# Editing a minibinder against mosquito salivary protein D7R1

A lone proline, set in a loop beside helices rich in lysines and aliphatic side chains, marks this site on the short form salivary protein D7R1 of Anopheles gambiae. The binder is a 76-residue miniprotein that meets it mainly with an N-terminal loop and two helices. All structures here are computed, and every verdict on binding comes from a prediction, not a measurement.

Target sequence: NTVKKCEKKMPASLKSQLCEIRKYKLLDTPDMDKHMDCVMKALDFVRPDGTGDYHKLIKPLNAIEKDRKHDFNLEKCGGQTQHLPVGKRANAYYKCLVESTSGDAFKKVFDTVELVKAKKLPALSQYSSVVDKLMKKIDDKICN

Starting binder: QYVSDALSSEDLQQVLVEDAIDFAIAAARASGGPVGGSPEFQEDLRRRLIAALRAFIEIEDSPDARAEAREQIRQL

Folding the sequences together gives this model.
Amino acid sequence: NTVKKCEKKMPASLKSQLCEIRKYKLLDTPDMDKHMDCVMKALDFVRPDGTGDYHKLIKPLNAIEKDRKHDFNLEKCGGQTQHLPVGKRANAYYKCLVESTSGDAFKKVFDTVELVKAKKLPALSQYSSVVDKLMKKIDDKICN
Amino acid sequence: QYVSDALSSEDLQQVLVEDAIDFAIAAARASGGPVGGSPEFQEDLRRRLIAALRAFIEIEDSPDARAEAREQIRQL
């Protein structure tokens, strides 16, 4: 699990906020840039150079919610962030998507892919009520 | 986001089983049928529980946990 490798490298400043970050708190700091560069690559949401990978997100997003302008949001967030330094792109792309009208769907896709890659769901699983139940169990252990 | 270490095999199985039960109940209510006691409900629940345990077996690495889940399927 490559996300686990990213988490092992988390600076102390981020580990103290793990519960909030798990719940999609946005941080615009160098530590968060480094962490999200690792995580977004591990989830295949960005390319190795940190640019957003439209084709990895468009179908999963549409499967959860329609009529939220996911294609527009993915293109906008990719275009706005591709001009940043390589190490800053992934966190900026993450922030843009979370803040967009695709944000709720993106969080669901993010949680689902993270669980699949951690082998807590079968391969190719889509978002479902199981995802929410699993994340609640995680929150109960991490946030309390 | 720290999912690997937070979820035990027991947590995973419990969630998959609870979700199956919730869906069986929701399906019975949607059809206007009784929840519990009916052969139709029991058969639907049995099928959903078997599917949940098979999904658990697919992702679980522990041979002992898989064997226990297979025995549970046999008992259903």

Each trial edits the working design, meaning the best binder so far, and is compared with it.

## Trial 1: Leu7 to Phe and Ile59 to Val

The edits under evaluation are Leu7 to Phe and Ile59 to Val, and the result is predicted to bind about as tightly as the starting design. Leu7, in the binder's N-terminal loop, rests against target Lys120, Leu134 and Ile138. Phe keeps these neighbours and adds Lys137, but loses the backbone hydrogen bond to Lys120. In the second helix, Val59 covers target Lys120 through Pro122 as Ile did, and adds Lys119. The effects could be small or could cancel, and neither edit is kept.

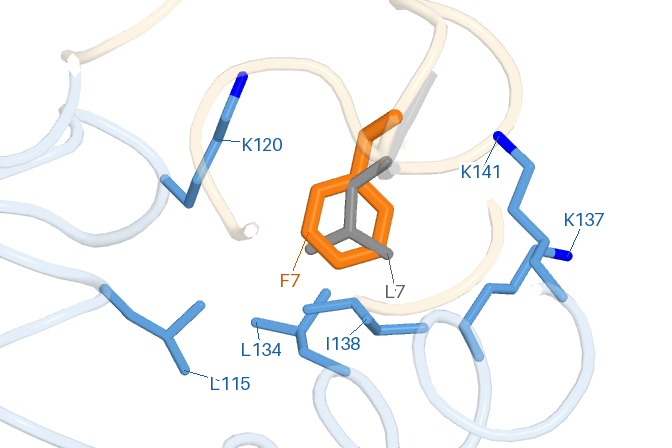
Binder Leu7 to Phe near target Lys120, Leu134 and Ile138, with the old side chain gray, the new one orange and target residues blue. These views use one predicted model apiece and draw its polar contacts as dashes; the text counts only contacts that most of the models share.

## Trial 2: Leu7 to Trp

Predicted binding by the Leu7 to Trp variant trails far behind that of the working design. The indole reaches target Leu115 and Lys137, but the backbone hydrogen bond to Lys120 goes. The binder's first helix also loses contacts, including the Asp11 salt bridge to target Lys141. The ring may be too bulky to let that helix settle, and Leu7 stays.

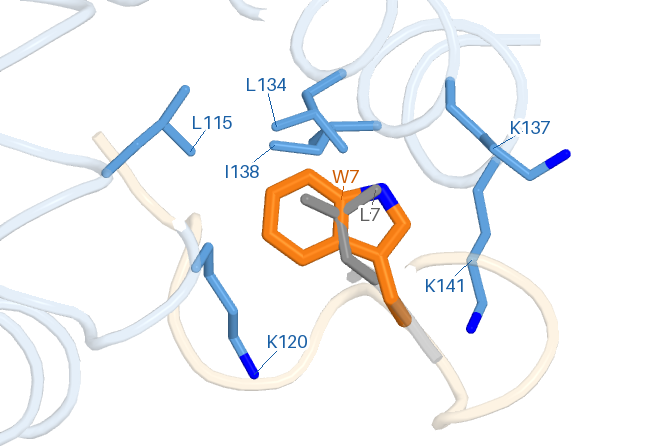
Binder Leu7 to Trp among target Leu115, Lys120, Leu134, Lys137 and Ile138.

## Trial 3: Val15 to Asp

With Val15 to Asp in place, predicted binding falls sharply. Val15 sits on the first helix against target Val130, Lys133, Leu134 and Lys137, whereas the Asp variant cannot be placed reliably on the target. Nearby lysines might seem to invite an acid, but Val probably uses their hydrocarbon stems as part of a greasy patch, where burying a carboxylate is costly. Val15 is retained.

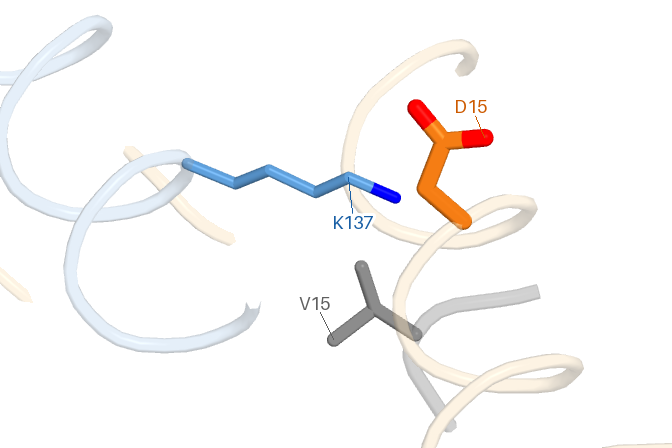
Binder Val15 to Asp near target Lys137, with the old binder laid onto the new pose.

## Trial 4: Ser4 to Phe

Here the edit is Ser4 to Phe, and it gives a binder predicted to be tighter than the working design. Ser4, in the N-terminal loop, only grazes the target. Phe lies against target Glu114, Leu115, Ala118, Lys120, Met135 and Ile138. Filling this largely nonpolar hollow seems to outweigh the contacts lost by binder Tyr2 and Val3, and Phe4 joins the working design.

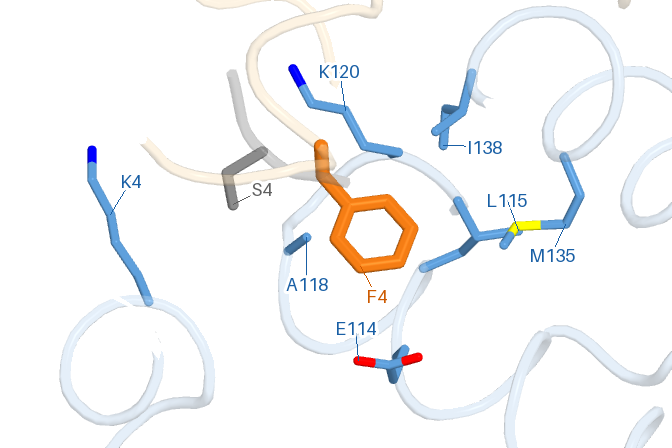
Binder Ser4 to Phe with target Glu114, Leu115, Ala118, Lys120, Met135 and Ile138.

## Trial 5: Asp11 to Glu

Computed binding by the Asp11 to Glu variant resembles that of the working design. On the first helix, either acid lies against target Lys137 and forms a salt bridge with Lys141. The longer Glu also leans on Lys141, while the binder's loop gains some contacts and loses others. A flexible lysine can presumably meet either length of acid. Asp11 stays.

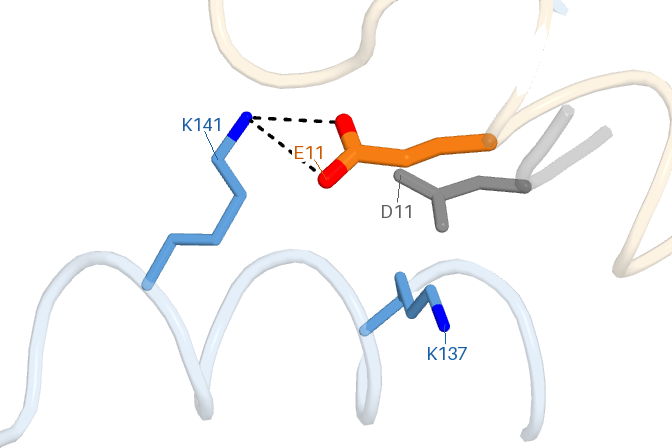
Binder Asp11 to Glu beside target Lys137 and Lys141.

## Trial 6: Leu7 to Glu

With Leu7 changed to Glu, modelled binding drops steeply. Leu touches target Lys120, Leu134 and Ile138, but the variant has no dependable bound arrangement from which to read new contacts. The likely problem is a charge pressed against aliphatic side chains, which the neighbouring lysines cannot offset. The edit is dropped.

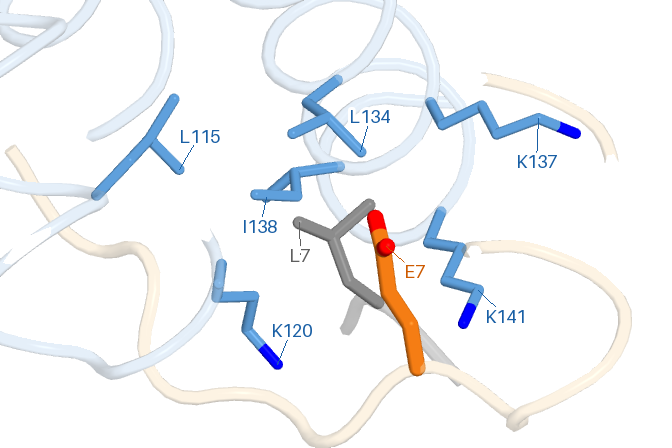
Binder Leu7 to Glu with target Lys120, Leu134, Lys137 and Ile138.

## Trial 7: Tyr2 to Asp

This trial evaluates Tyr2 to Asp, and the binder is predicted to hold the target more loosely than the working design does. Near the binder's N-terminus, Tyr lies across target Val3, Lys4 and Glu7, while Asp finds no lasting partner. The salt bridge from binder Asp5 to target Lys4 also disappears. The ring probably helps pin down this end of the loop, and Tyr2 is kept.

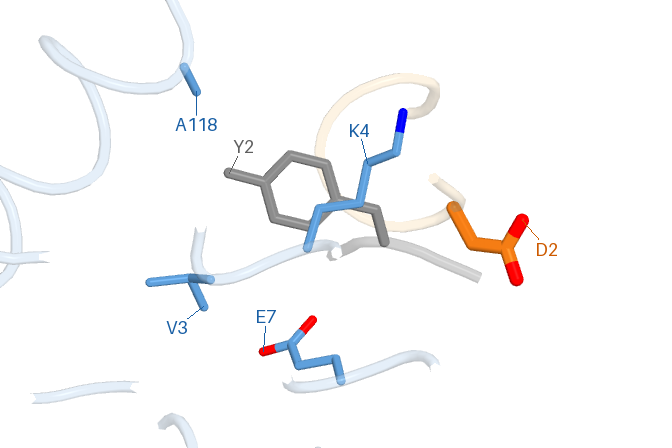
Binder Tyr2 to Asp near target Val3, Lys4 and Glu7.

## Trial 8: Phe23 to His and Glu58 to Trp

Predicted binding by the variant carrying Phe23 to His and Glu58 to Trp is close to that of the working design. Position 23, on the first helix, only brushes target Ser129 with either ring. Position 58, on the second, rests on target Pro122 as either Glu or Trp. Both appear peripheral, which would explain why such changes in chemistry have little net effect. Neither is carried forward.

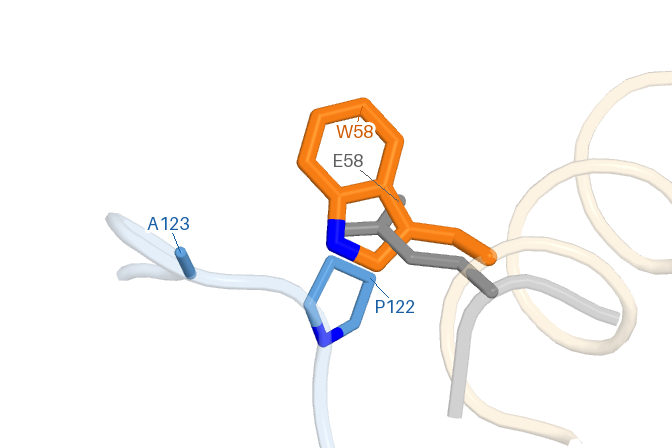
Binder Glu58 to Trp beside target Pro122 and Ala123.

## Trial 9: Leu7 to Phe

With Leu7 to Phe as the only edit, predicted binding falls. Phe touches target Lys120, Leu134 and Ile138 just as Leu does, but binder Phe4 loses target Lys120 and binder Val15 loses Lys137, despite gains near the N-terminus. A larger side chain may be nudging its neighbours. Trial 1 came out level, but it had Ser4 and Val59, and either difference could matter. Leu7 remains.

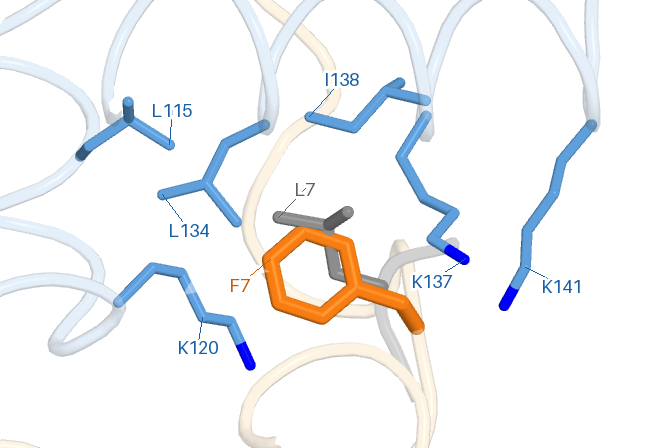
Binder Leu7 to Phe with target Lys120, Leu134 and Ile138.

## Trial 10: Tyr2 to Trp and Glu58 to Met

The pair under test is Tyr2 to Trp and Glu58 to Met, and the result is a far looser predicted binder than the working design. Tyr2 contacts the target's N-terminal helix and Glu58 its Pro122, but the variant's placement is too uncertain to describe. Since position 58 accepts Trp in trial 8, suspicion leans toward Trp2, though neither edit is isolated. Both are discarded.

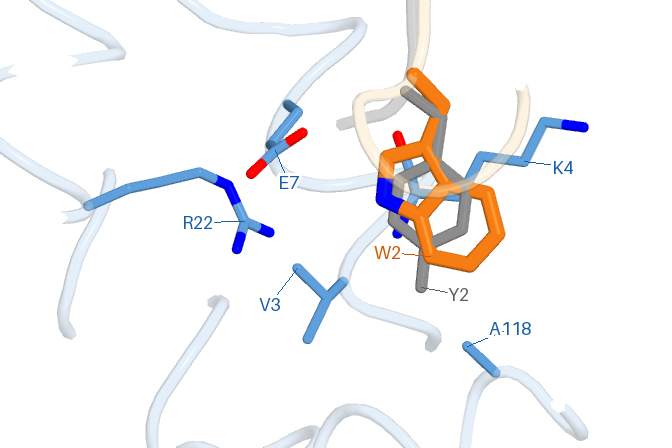
Binder Tyr2 to Trp near target Val3, Lys4, Glu7 and Arg22.

## Trial 11: Asp5 to Glu and Asp19 to Val

Modelled binding by the variant with Asp5 to Glu and Asp19 to Val lags far behind that of the working design. On the first helix, Asp19 hydrogen bonds to target Ser129 and pairs with the charge of Lys133. Val still touches Val130 and Lys133 but makes neither polar link. In the loop, Glu5 trades the salt bridge with target Lys4 for a backbone hydrogen bond to Glu7. Either lost ion pair could contribute, and both aspartates stay.

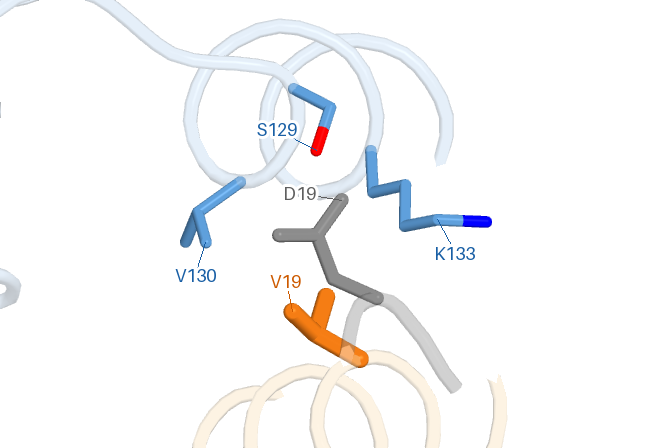
Binder Asp19 to Val with target Ser129, Val130 and Lys133.

## Trial 12: Ala6 to Val and Leu16 to Tyr

With Ala6 to Val and Leu16 to Tyr in place, predicted binding rises. In the loop, Val6 keeps the backbone hydrogen bond to target Lys141 and extends onto Ile138 and Ile142. On the first helix, Tyr16 stays against target Val130 and adds a hydrogen bond to the backbone of Lys120, something a Leu side chain cannot do. Both are plausible gains, but their shares cannot be separated. They enter the working design together.

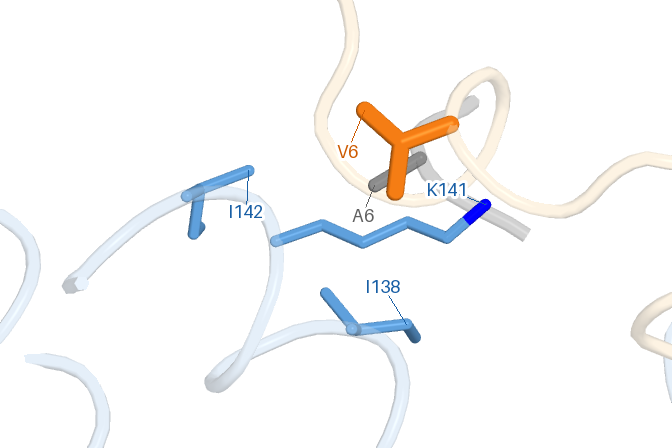
Binder Ala6 to Val beside target Ile138, Lys141 and Ile142.

## Trial 13: Phe23 to Met

Now Phe23 to Met is evaluated, and the binder is predicted to be slightly tighter than the working design. Met, like Phe, hardly reaches target Ser129. Elsewhere, binder Ala55 meets target Pro122, and binder Gln14 loses its hydrogen bond to Lys137. The contacts do not clearly explain the small gain, but Met23 is carried forward.

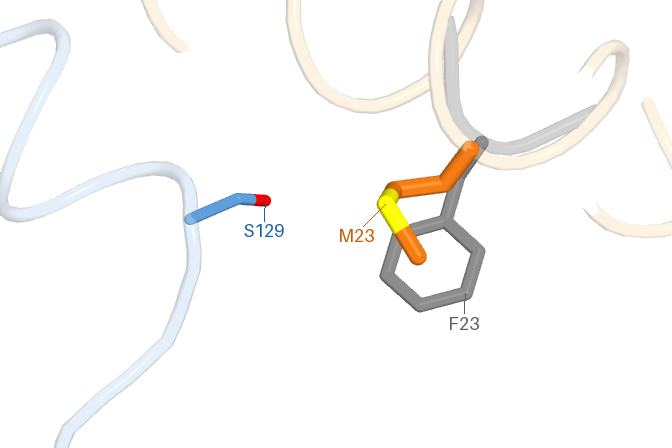
Binder Phe23 to Met near target Ser129.

## Trial 14: Tyr2 to Asp

Predicted binding by the Tyr2 to Asp variant slightly trails that of the current working design. Tyr now hydrogen bonds to target Asn1 and also covers Val3, Lys4 and Glu7. Asp keeps only Lys4 but finds a salt bridge with target Lys8, which may be why the penalty is milder than in trial 7. Tyr2 stays.

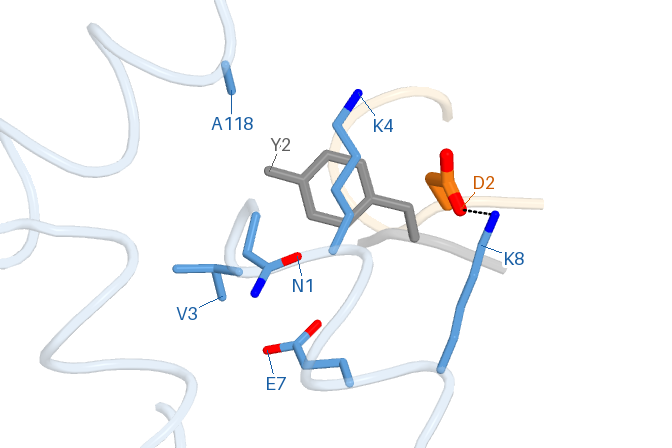
Binder Tyr2 to Asp with target Asn1, Val3, Lys4, Glu7 and Lys8.

## The resulting design and what the target wants

The best design overall is that of trial 13, with Ser4 to Phe, Ala6 to Val, Leu16 to Tyr and Phe23 to Met. It is predicted to bind far better than the start.

Final binder: QYVFDVLSSEDLQQVYVEDAIDMAIAAARASGGPVGGSPEFQEDLRRRLIAALRAFIEIEDSPDARAEAREQIRQL

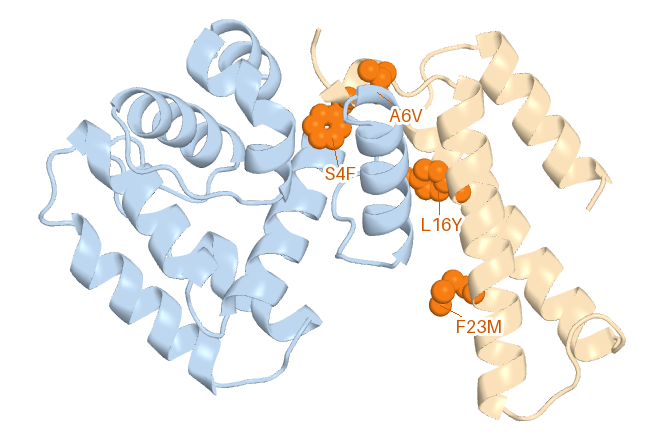
The whole final complex, with the target pale blue, the binder pale orange and the side chains that differ from the start as orange spheres.

The predictions favor a binder loop that covers the target's nonpolar surface with side chains of fitting size: Phe at position 4 between target Leu115, Met135 and Ile138, Leu at 7 beside it, and Tyr at 2 against the target's N-terminal helix. They also favor a small hydrophobe at binder position 15 and, as a pair, Val6 and Tyr16.

Around that core, the favored design sets acids against target lysines: Asp5 with Lys4, Asp11 (or Glu) with Lys141, Asp19 and Asp22 with Lys133, and Asp61 with Lys119. Binder Ile59 covers the loop around target Pro122, while binder positions 23 and 58 appear less constrained.

The predictions argue against an acid at binder position 2, 7 or 15, and against enlarging Leu7 to an aromatic, especially Trp. They also disfavor Glu5 with Val19 and Trp2 with Met58, each judged only as a pair.